# Reshaping a minibinder against an N-acetyltransferase domain-containing protein

The target was an N-acetyltransferase domain-containing protein, or possibly one domain of it. Its site spanned helices and loops, mixing aromatic and aliphatic side chains with serines, glutamates and several arginines.

Target sequence: MPHPHQTPVDIRPLTPDLWPALVDLFGERGAANGCWCMYARIGAAYRKRPAAANKADFEAVVRQGPPPGLLAFEGDLPVGWCQVTPRDAVPWLDRVWRLKRVDDQPVWSLTCLYIRIGHRRHGLATRLVEAALETARAAGAPALEAYPLDGELSPSATSTGYVSTFTRLGFELVAKRSPERPIMRYEFGE

The starting minibinder, 65 residues long: RLTREEIYAIAQKMYRNAYREFKERMAELEASGEDSEEKREEIKEDYEDHILEVADQLKAELAAQ

Modelled complex:
């Protein structure tokens, strides 16, 4: 087993050849409740069908491209994931009153963070958000948008992240229609 | 670490907040003059989605115990 005590986390776009790594990371549960990261695309409908259907649909998203997000590796082990994509590719966000667009800017959205059990304490979420920022900047996005949970419960490795993580990285509040679900942005300046 | 009792109390507060938000949005729709079956259904779907999200957070917190 590789044990890189100082090995940096390697973060790569989810190209089709890395699909087996995502499958390994999401496991039998398929991320959260079998969602396979499909909520932002089809909404609560993901709950009304088998996890295998969500898995197949997300695999089709990956095969169609461009990559819908980033995988983090320690050596050959996938340890983390985030979905980062143009907001227009995740249209369900505009169907949810709490999350609907604040303006017409073609922002990119970070909608899903998933970290392998046992790896949460390494600052991996911060590293994934930093990589998502670079991905969105390189694509020419005007901003990266995130939708963290600002509540008293702290869901585990499959949440949309903590407000404190995004604040520390320079994201700023742009809307709070519901107290527990702020919309935050990192705007790429002129 | 939260106790099981604290987790349930927090979830109850979150359910109440979701219901309050739902009622406020319905009242705003009724007052707007744009009240329609489609818009009422959208508000109901948002509420149902909100409730499911709270349930997921509750399950996740209990599983972490």
């Amino acid at each position: 087993m590789p044990h890189p005590h100082q090995t940096p986390v390697d973060i790569r776009p989810l190209t089709p050849d890395l699909w087996p790594a995502l499958v390994d990371l999401f496991g039998e549960r398929g991320a959260a409740n079998g969602c396979w990261c499909m909520y932002a695309r089809i909404g609560a409908a993901y709950r009304k069908r088998p996890a295998a259907a969500n898995k197949a649909d997300f695999e089709a998203v990956v095969r169609q491209g461009p990559p819908p997000g980033l995988l983090a590796f320690e050596g050959d082990l996938p340890v983390g994931w985030c979905q980062v994509t143009p907001r227009d590719a995740v249209p369900w966000l505009d169907r949810v009153w709490r999350l609907k667009r604040v303006d017409d800017q073609p922002v990119w959205s970070l909608t899903c963070l998933y970290i392998r059990i046992g790896h949460r304490r390494h600052g991996l979420a911060t590293r994934l958000v930093e990589a998502a920022l670079e991905t969105a900047r390189a694509a020419g996005a005007p901003a990266l948008e995130a939708y963290p949970l600002d509540g008293e419960l702290s869901p585990s490795a499959t949440s949309t992240g903590y407000v404190s993580t995004f604040t520390r990285l320079g994201f700023e509040l742009v809307a709070k229609r519901s107290p527990e679900r702020p919309i935050m942005r990192y705007e790429f300046g002129e | 670490r939260l106790t099981r009792e604290e987790i349930y109390a927090i979830a109850q507060k979150m359910y109440r907040n979701a219901y309050r938000e739902f009622k406020e949005r319905m009242a705003e729709l009724e007052a707007s003059g744009e009240d329609s079956e489609e818009k009422r259904e959208e508000i109901k779907e948002d509420y149902e989605d909100h409730i499911l999200e709270v349930a997921d957070q509750l399950k996740a917190e209990l599983a972490a115990q």

None of these binders was made or assayed; all structures and binding effects are predictions. Each variant was built from the working design, the best one so far, and replaced it only if predicted to bind better.

## The polar contacts around target Arg47 and Arg98

The first variant changed glutamate 21 to isoleucine and aspartate 56 to glutamate. On the binder's first helix, Glu21 had rested against target Trp97 and hydrogen-bonded to Ser178; on its second, Asp56 had hydrogen-bonded to target Asn33 and formed a salt bridge with Arg47. With both substitutions, the target was predicted to be held more weakly. Ile21 touched only target Ser178, while Glu56 kept the bridge but hydrogen-bonded to target Tyr46 instead. Either could have been responsible.

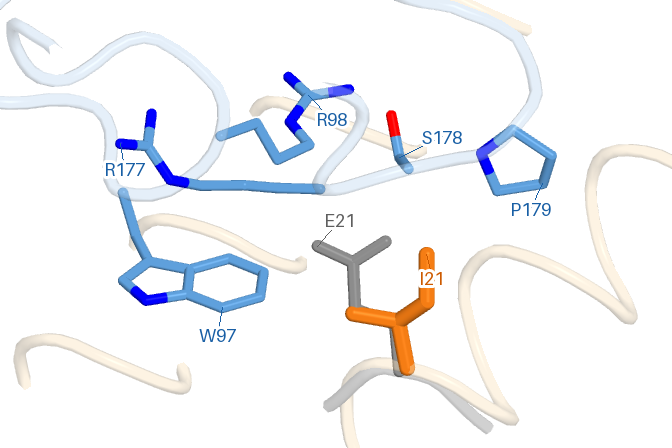
Glutamate 21 (gray) to isoleucine (orange), with target residues including Trp97 and Ser178 in blue. Only one of the repeated predictions is pictured each time, with dashes for its possible hydrogen bonds; a bond that most other predictions lack is treated as absent in the text.

Next came aspartate 56 to tyrosine, again replacing the partner of target Asn33 and Arg47. Set against the working design, its computed binding was inferior. The ring lay against Asn33 with neither hydrogen bond nor salt bridge, a loss that new contacts from binder Glu21 and Asp49 apparently could not offset.

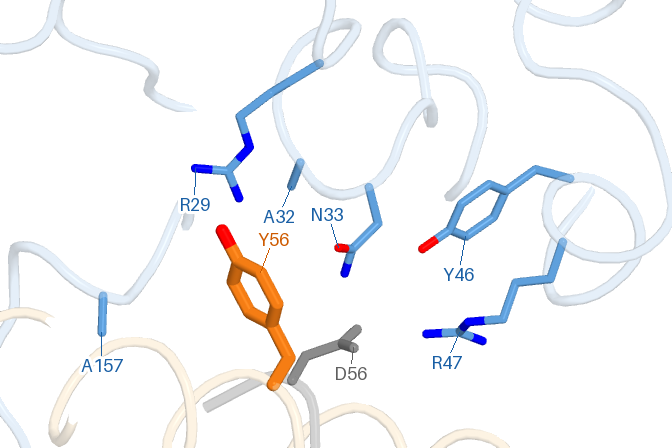
Aspartate 56 to tyrosine, near target Asn33, Tyr46 and Arg47.

Leucine 2 to alanine was paired with histidine 50 to arginine. Leu2, in a binder loop, had grazed target Glu152 and Leu153; His50, on the second helix, had hydrogen-bonded to target Arg98 and Glu180. Carrying both, the binder formed a weaker modelled interaction. Ala2 made no lasting contact, and Arg50 bridged to target Glu180 but brought positive charge beside Arg98. Repulsion was a plausible cause, though neither substitution was tried alone.

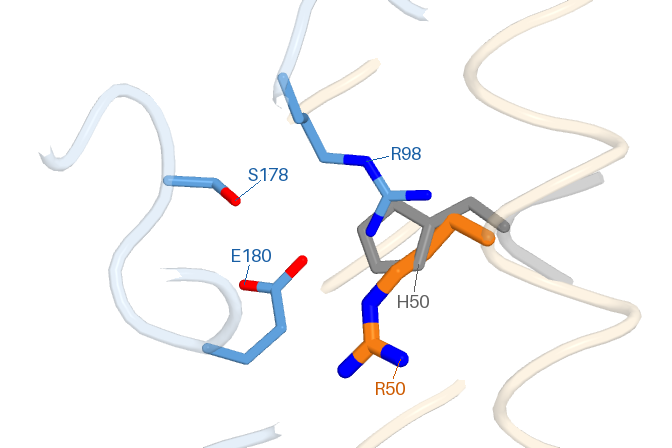
Histidine 50 to arginine, with target Arg98, Ser178 and Glu180.

Aspartate 56 to glutamine offered target Asn33 and Arg47 a longer, neutral side chain. The working design was predicted to remain the better binder. The variant could not be placed reliably on the target, so the lost charge was only a suspected cause.

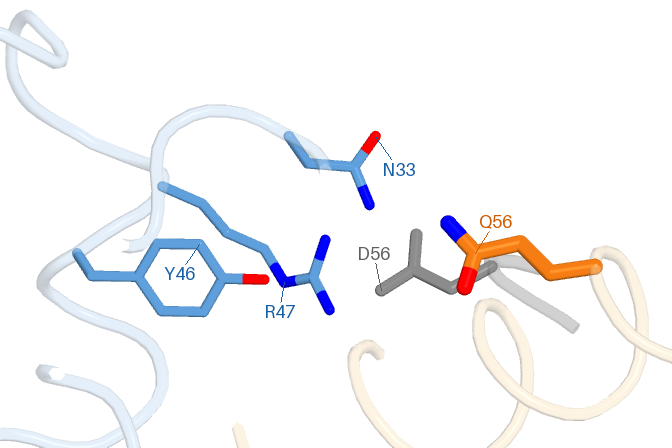
Aspartate 56 to glutamine, with target Asn33, Tyr46 and Arg47.

## Around target Tyr39 and Trp97

Aspartate 49 to leucine replaced a second-helix residue that had packed against and hydrogen-bonded to target Tyr39 while pairing with Arg98. With leucine there, the target was expected to be held more weakly. No trustworthy arrangement emerged, but leucine, although similar in size, could supply neither polar interaction.

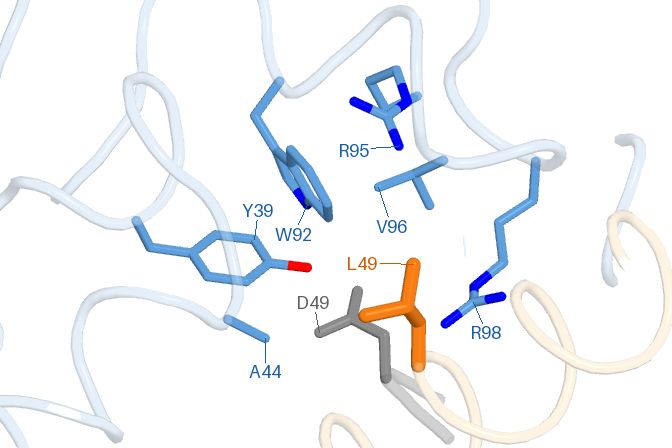
Aspartate 49 to leucine, near target Tyr39, Trp92 and Arg98.

Glutamate 21 to valine came with aspartate 49 to tryptophan, altering the partners of target Trp97 and Ser178 and of Tyr39 and Arg98, respectively. Predicted binding was inferior to the working design's. The geometry was uncertain; losing the binder's Asp49 carboxylate may again have mattered, but the two effects could not be separated.

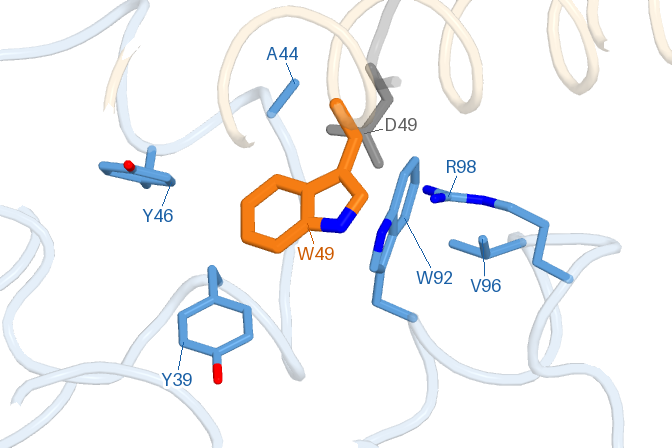
Aspartate 49 to tryptophan, near target Tyr39, Tyr46 and Arg98.

Arginine 25 to valine shortened a first-helix side chain that had lain against target Trp97. The binder's computed interaction was weaker, and its position on the target remained unsettled. Valine may have lacked the reach to cover the ring, and it also suits helices less well.

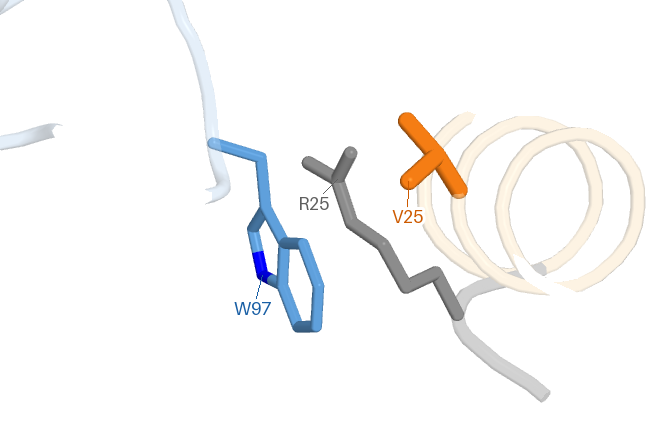
Arginine 25 to valine, beside target Trp97.

## The second helix beside target Arg47 and Arg95

Aspartate 56 to asparagine kept the shape facing target Asn33 and Arg47 but removed the charge. The working design came out as the better predicted binder. Asn56 found no steady partner. Every neutral replacement here had fared worse, suggesting that the negative charge mattered.

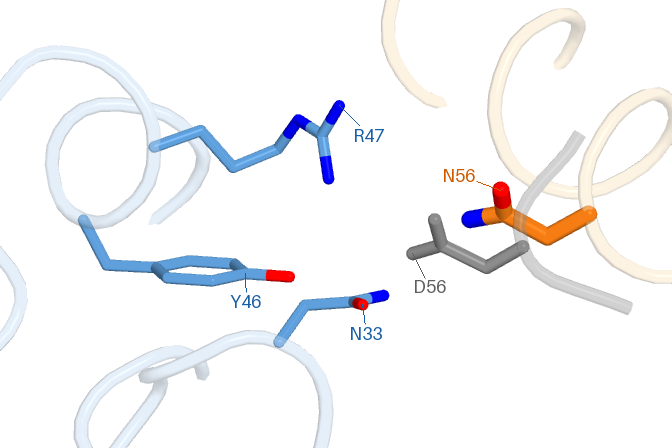
Aspartate 56 to asparagine, with target Asn33, Tyr46 and Arg47.

Glutamate 45 to glycine removed a side chain that had only brushed target Arg95. The predicted hold on the target weakened. There was no dependable model of the contacts to explain this, but glycine's flexibility may have destabilized the binder's helix.

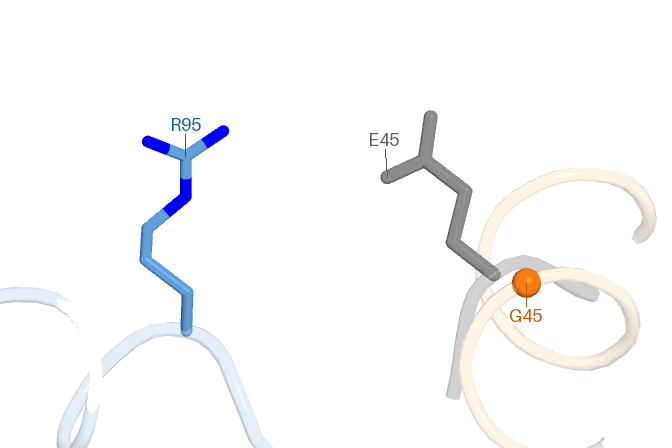
Glutamate 45 to glycine, beside target Arg95.

Leucine 52 to aspartate put an acid where a hydrophobic side chain had leaned on target Arg47. Computed binding was about the same as the working design's, so the substitution was not kept. Asp52 still packed against that arginine, while binder Asp49 gained a salt bridge to it. This position seemed to tolerate either chemistry.

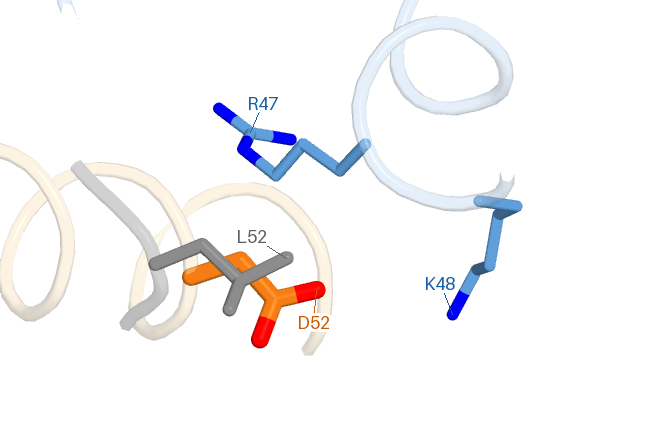
Leucine 52 to aspartate, with target Arg47 and Lys48.

## The target loops bearing Leu153 and Glu180

Glutamate 21 to isoleucine returned, now with glutamine 57 to leucine. Binder Glu21 had contacted target Trp97 and Ser178, and Gln57, on the second helix, had touched target Leu149. Carrying both, the binder formed a stronger predicted interaction and became the working design. Ile21 packed against target Trp97 and Ser178, Leu57 reached target Pro155 as well as Leu149, and binder Met14 met target Glu180. Broader nonpolar packing probably helped, though neither substitution could be credited alone.

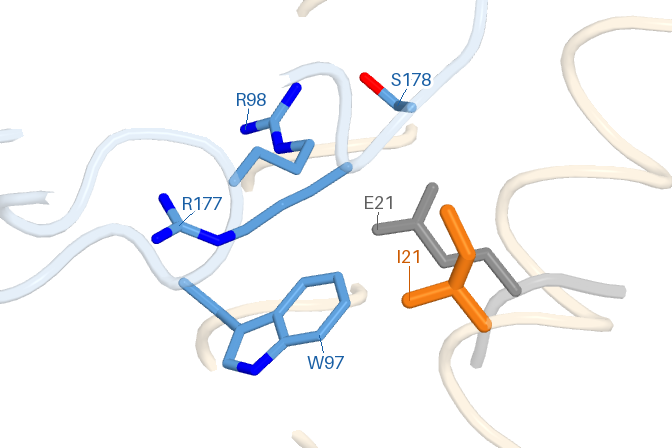
Glutamate 21 to isoleucine, with target Trp97, Arg98, Arg177 and Ser178.

Valine 54 to leucine lengthened a second-helix residue that had no consistent target contact. The variant was predicted to outperform the working design and replaced it. Leu54 reached target Glu180, although binder Lys13 lost its salt bridge to target Glu152. The added reach, perhaps aided by leucine's preference for helices, apparently outweighed that loss.

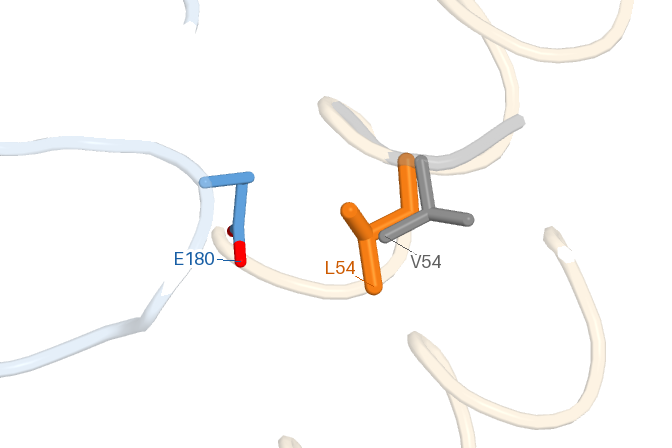
Valine 54 to leucine, beside target Glu180.

Histidine 50 to glutamine was combined with the reversal of leucine 54 to valine. Binder His50 had packed against target Arg98 and hydrogen-bonded to Glu180, which Leu54 also touched. The target was predicted to be held far more weakly. Gln50 stayed against target Arg98 but hydrogen-bonded to Ser178, and Val54 lost contact. Both positions thus let go of target Glu180, which may explain the size of the drop.

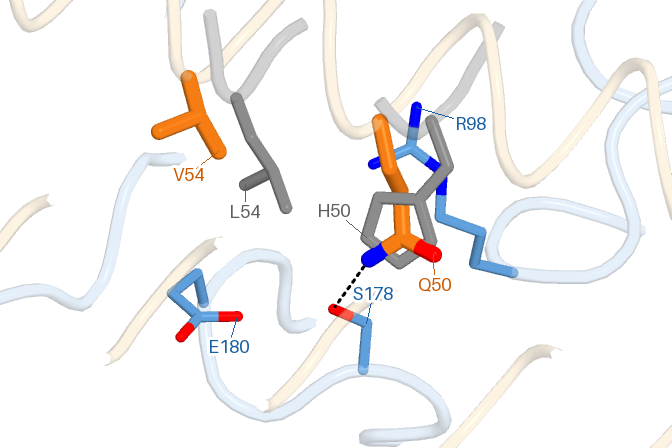
Histidine 50 to glutamine and leucine 54 to valine, with target Arg98, Ser178 and Glu180.

Glutamate 61 to serine shrank a second-helix residue that had packed against target Leu153 and hydrogen-bonded to the Ser154 backbone. Its modelled binding was superior, and it became the working design. Ser61 only skimmed the loop, but binder Ala60 gained a backbone-to-backbone hydrogen bond with target Ser156, binder Ala64 settled against that serine, and binder Leu2 packed against target Leu153. The smaller side chain probably let the loop fit more closely.

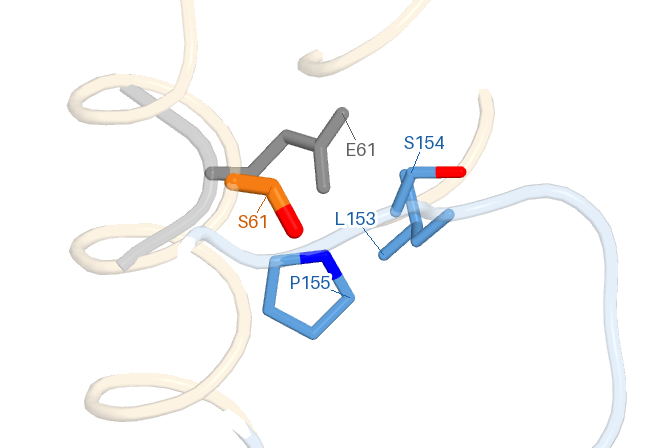
Glutamate 61 to serine, with target Leu153, Ser154 and Pro155.

## The first helix's flank and target Glu180

Glutamate 24 to asparagine altered a first-helix position with no regular target partner. The predicted interaction roughly matched that of the working design, which was retained. Asn24 likewise made no lasting contact, probably explaining the similar result.

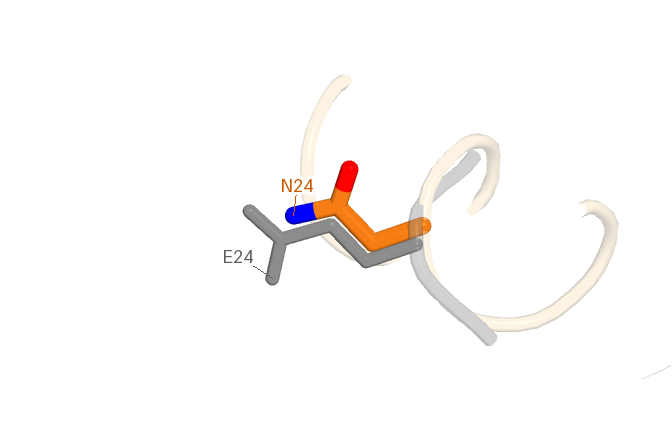
Glutamate 24 to asparagine, with no target residue near enough to draw.

Leucine 54 to serine put a small polar group where the binder had touched target Glu180. The working design was expected to remain the better binder. Ser54 made no steady contact, binder Leu57 lost target Leu153 and Pro155, and binder Ala60 lost its backbone hydrogen bond. As with valine, the side chain seemed too short, and leucine may also have supported neighbouring contacts.

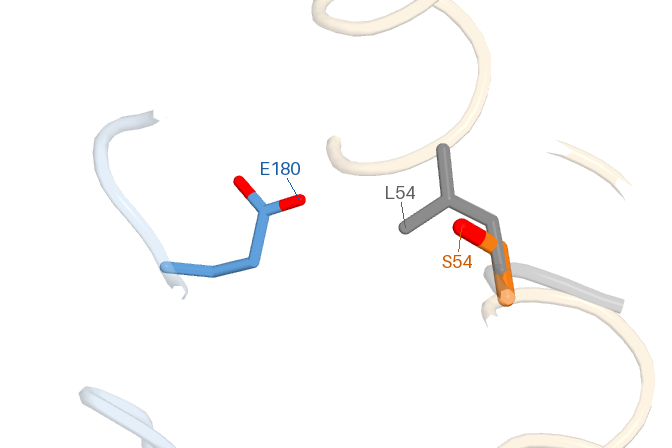
Leucine 54 to serine, beside target Glu180.

## The whole interface

The best design combined glutamate 21 to isoleucine, valine 54 to leucine, glutamine 57 to leucine and glutamate 61 to serine, and was predicted to bind far better than the start, with a confidently modelled interface.

Final sequence: RLTREEIYAIAQKMYRNAYRIFKERMAELEASGEDSEEKREEIKEDYEDHILELADLLKASLAAQ

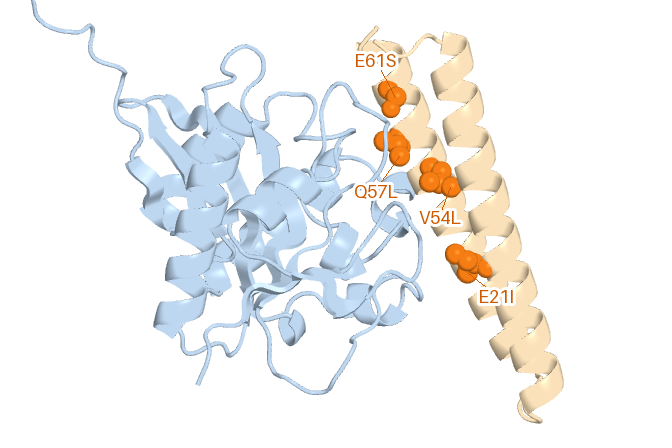
The final complex, with the target pale blue, the binder pale orange and side chains differing from the start as orange spheres.

The predictions favored a polar stretch on the binder's second helix: Asp49 for target Tyr39 and Arg98, His50 for target Arg98 and Glu180, and Asp56 for target Arg47. Binder Asp46 and Glu53, never varied, engaged the target's Trp97 backbone and its Arg98 and Arg181, respectively.

Around that stretch, they favored packing: binder Arg25 against target Trp97, Leu54 against target Glu180 and, as a pair, hydrophobic Ile21 and Leu57 against the target's loops. A small serine at binder position 61 suited the loop bearing target Leu153. They disfavored neutral residues at binder positions 49 and 56, shorter side chains at 25 and 54, glycine at 45 and, less certainly, replacing His50.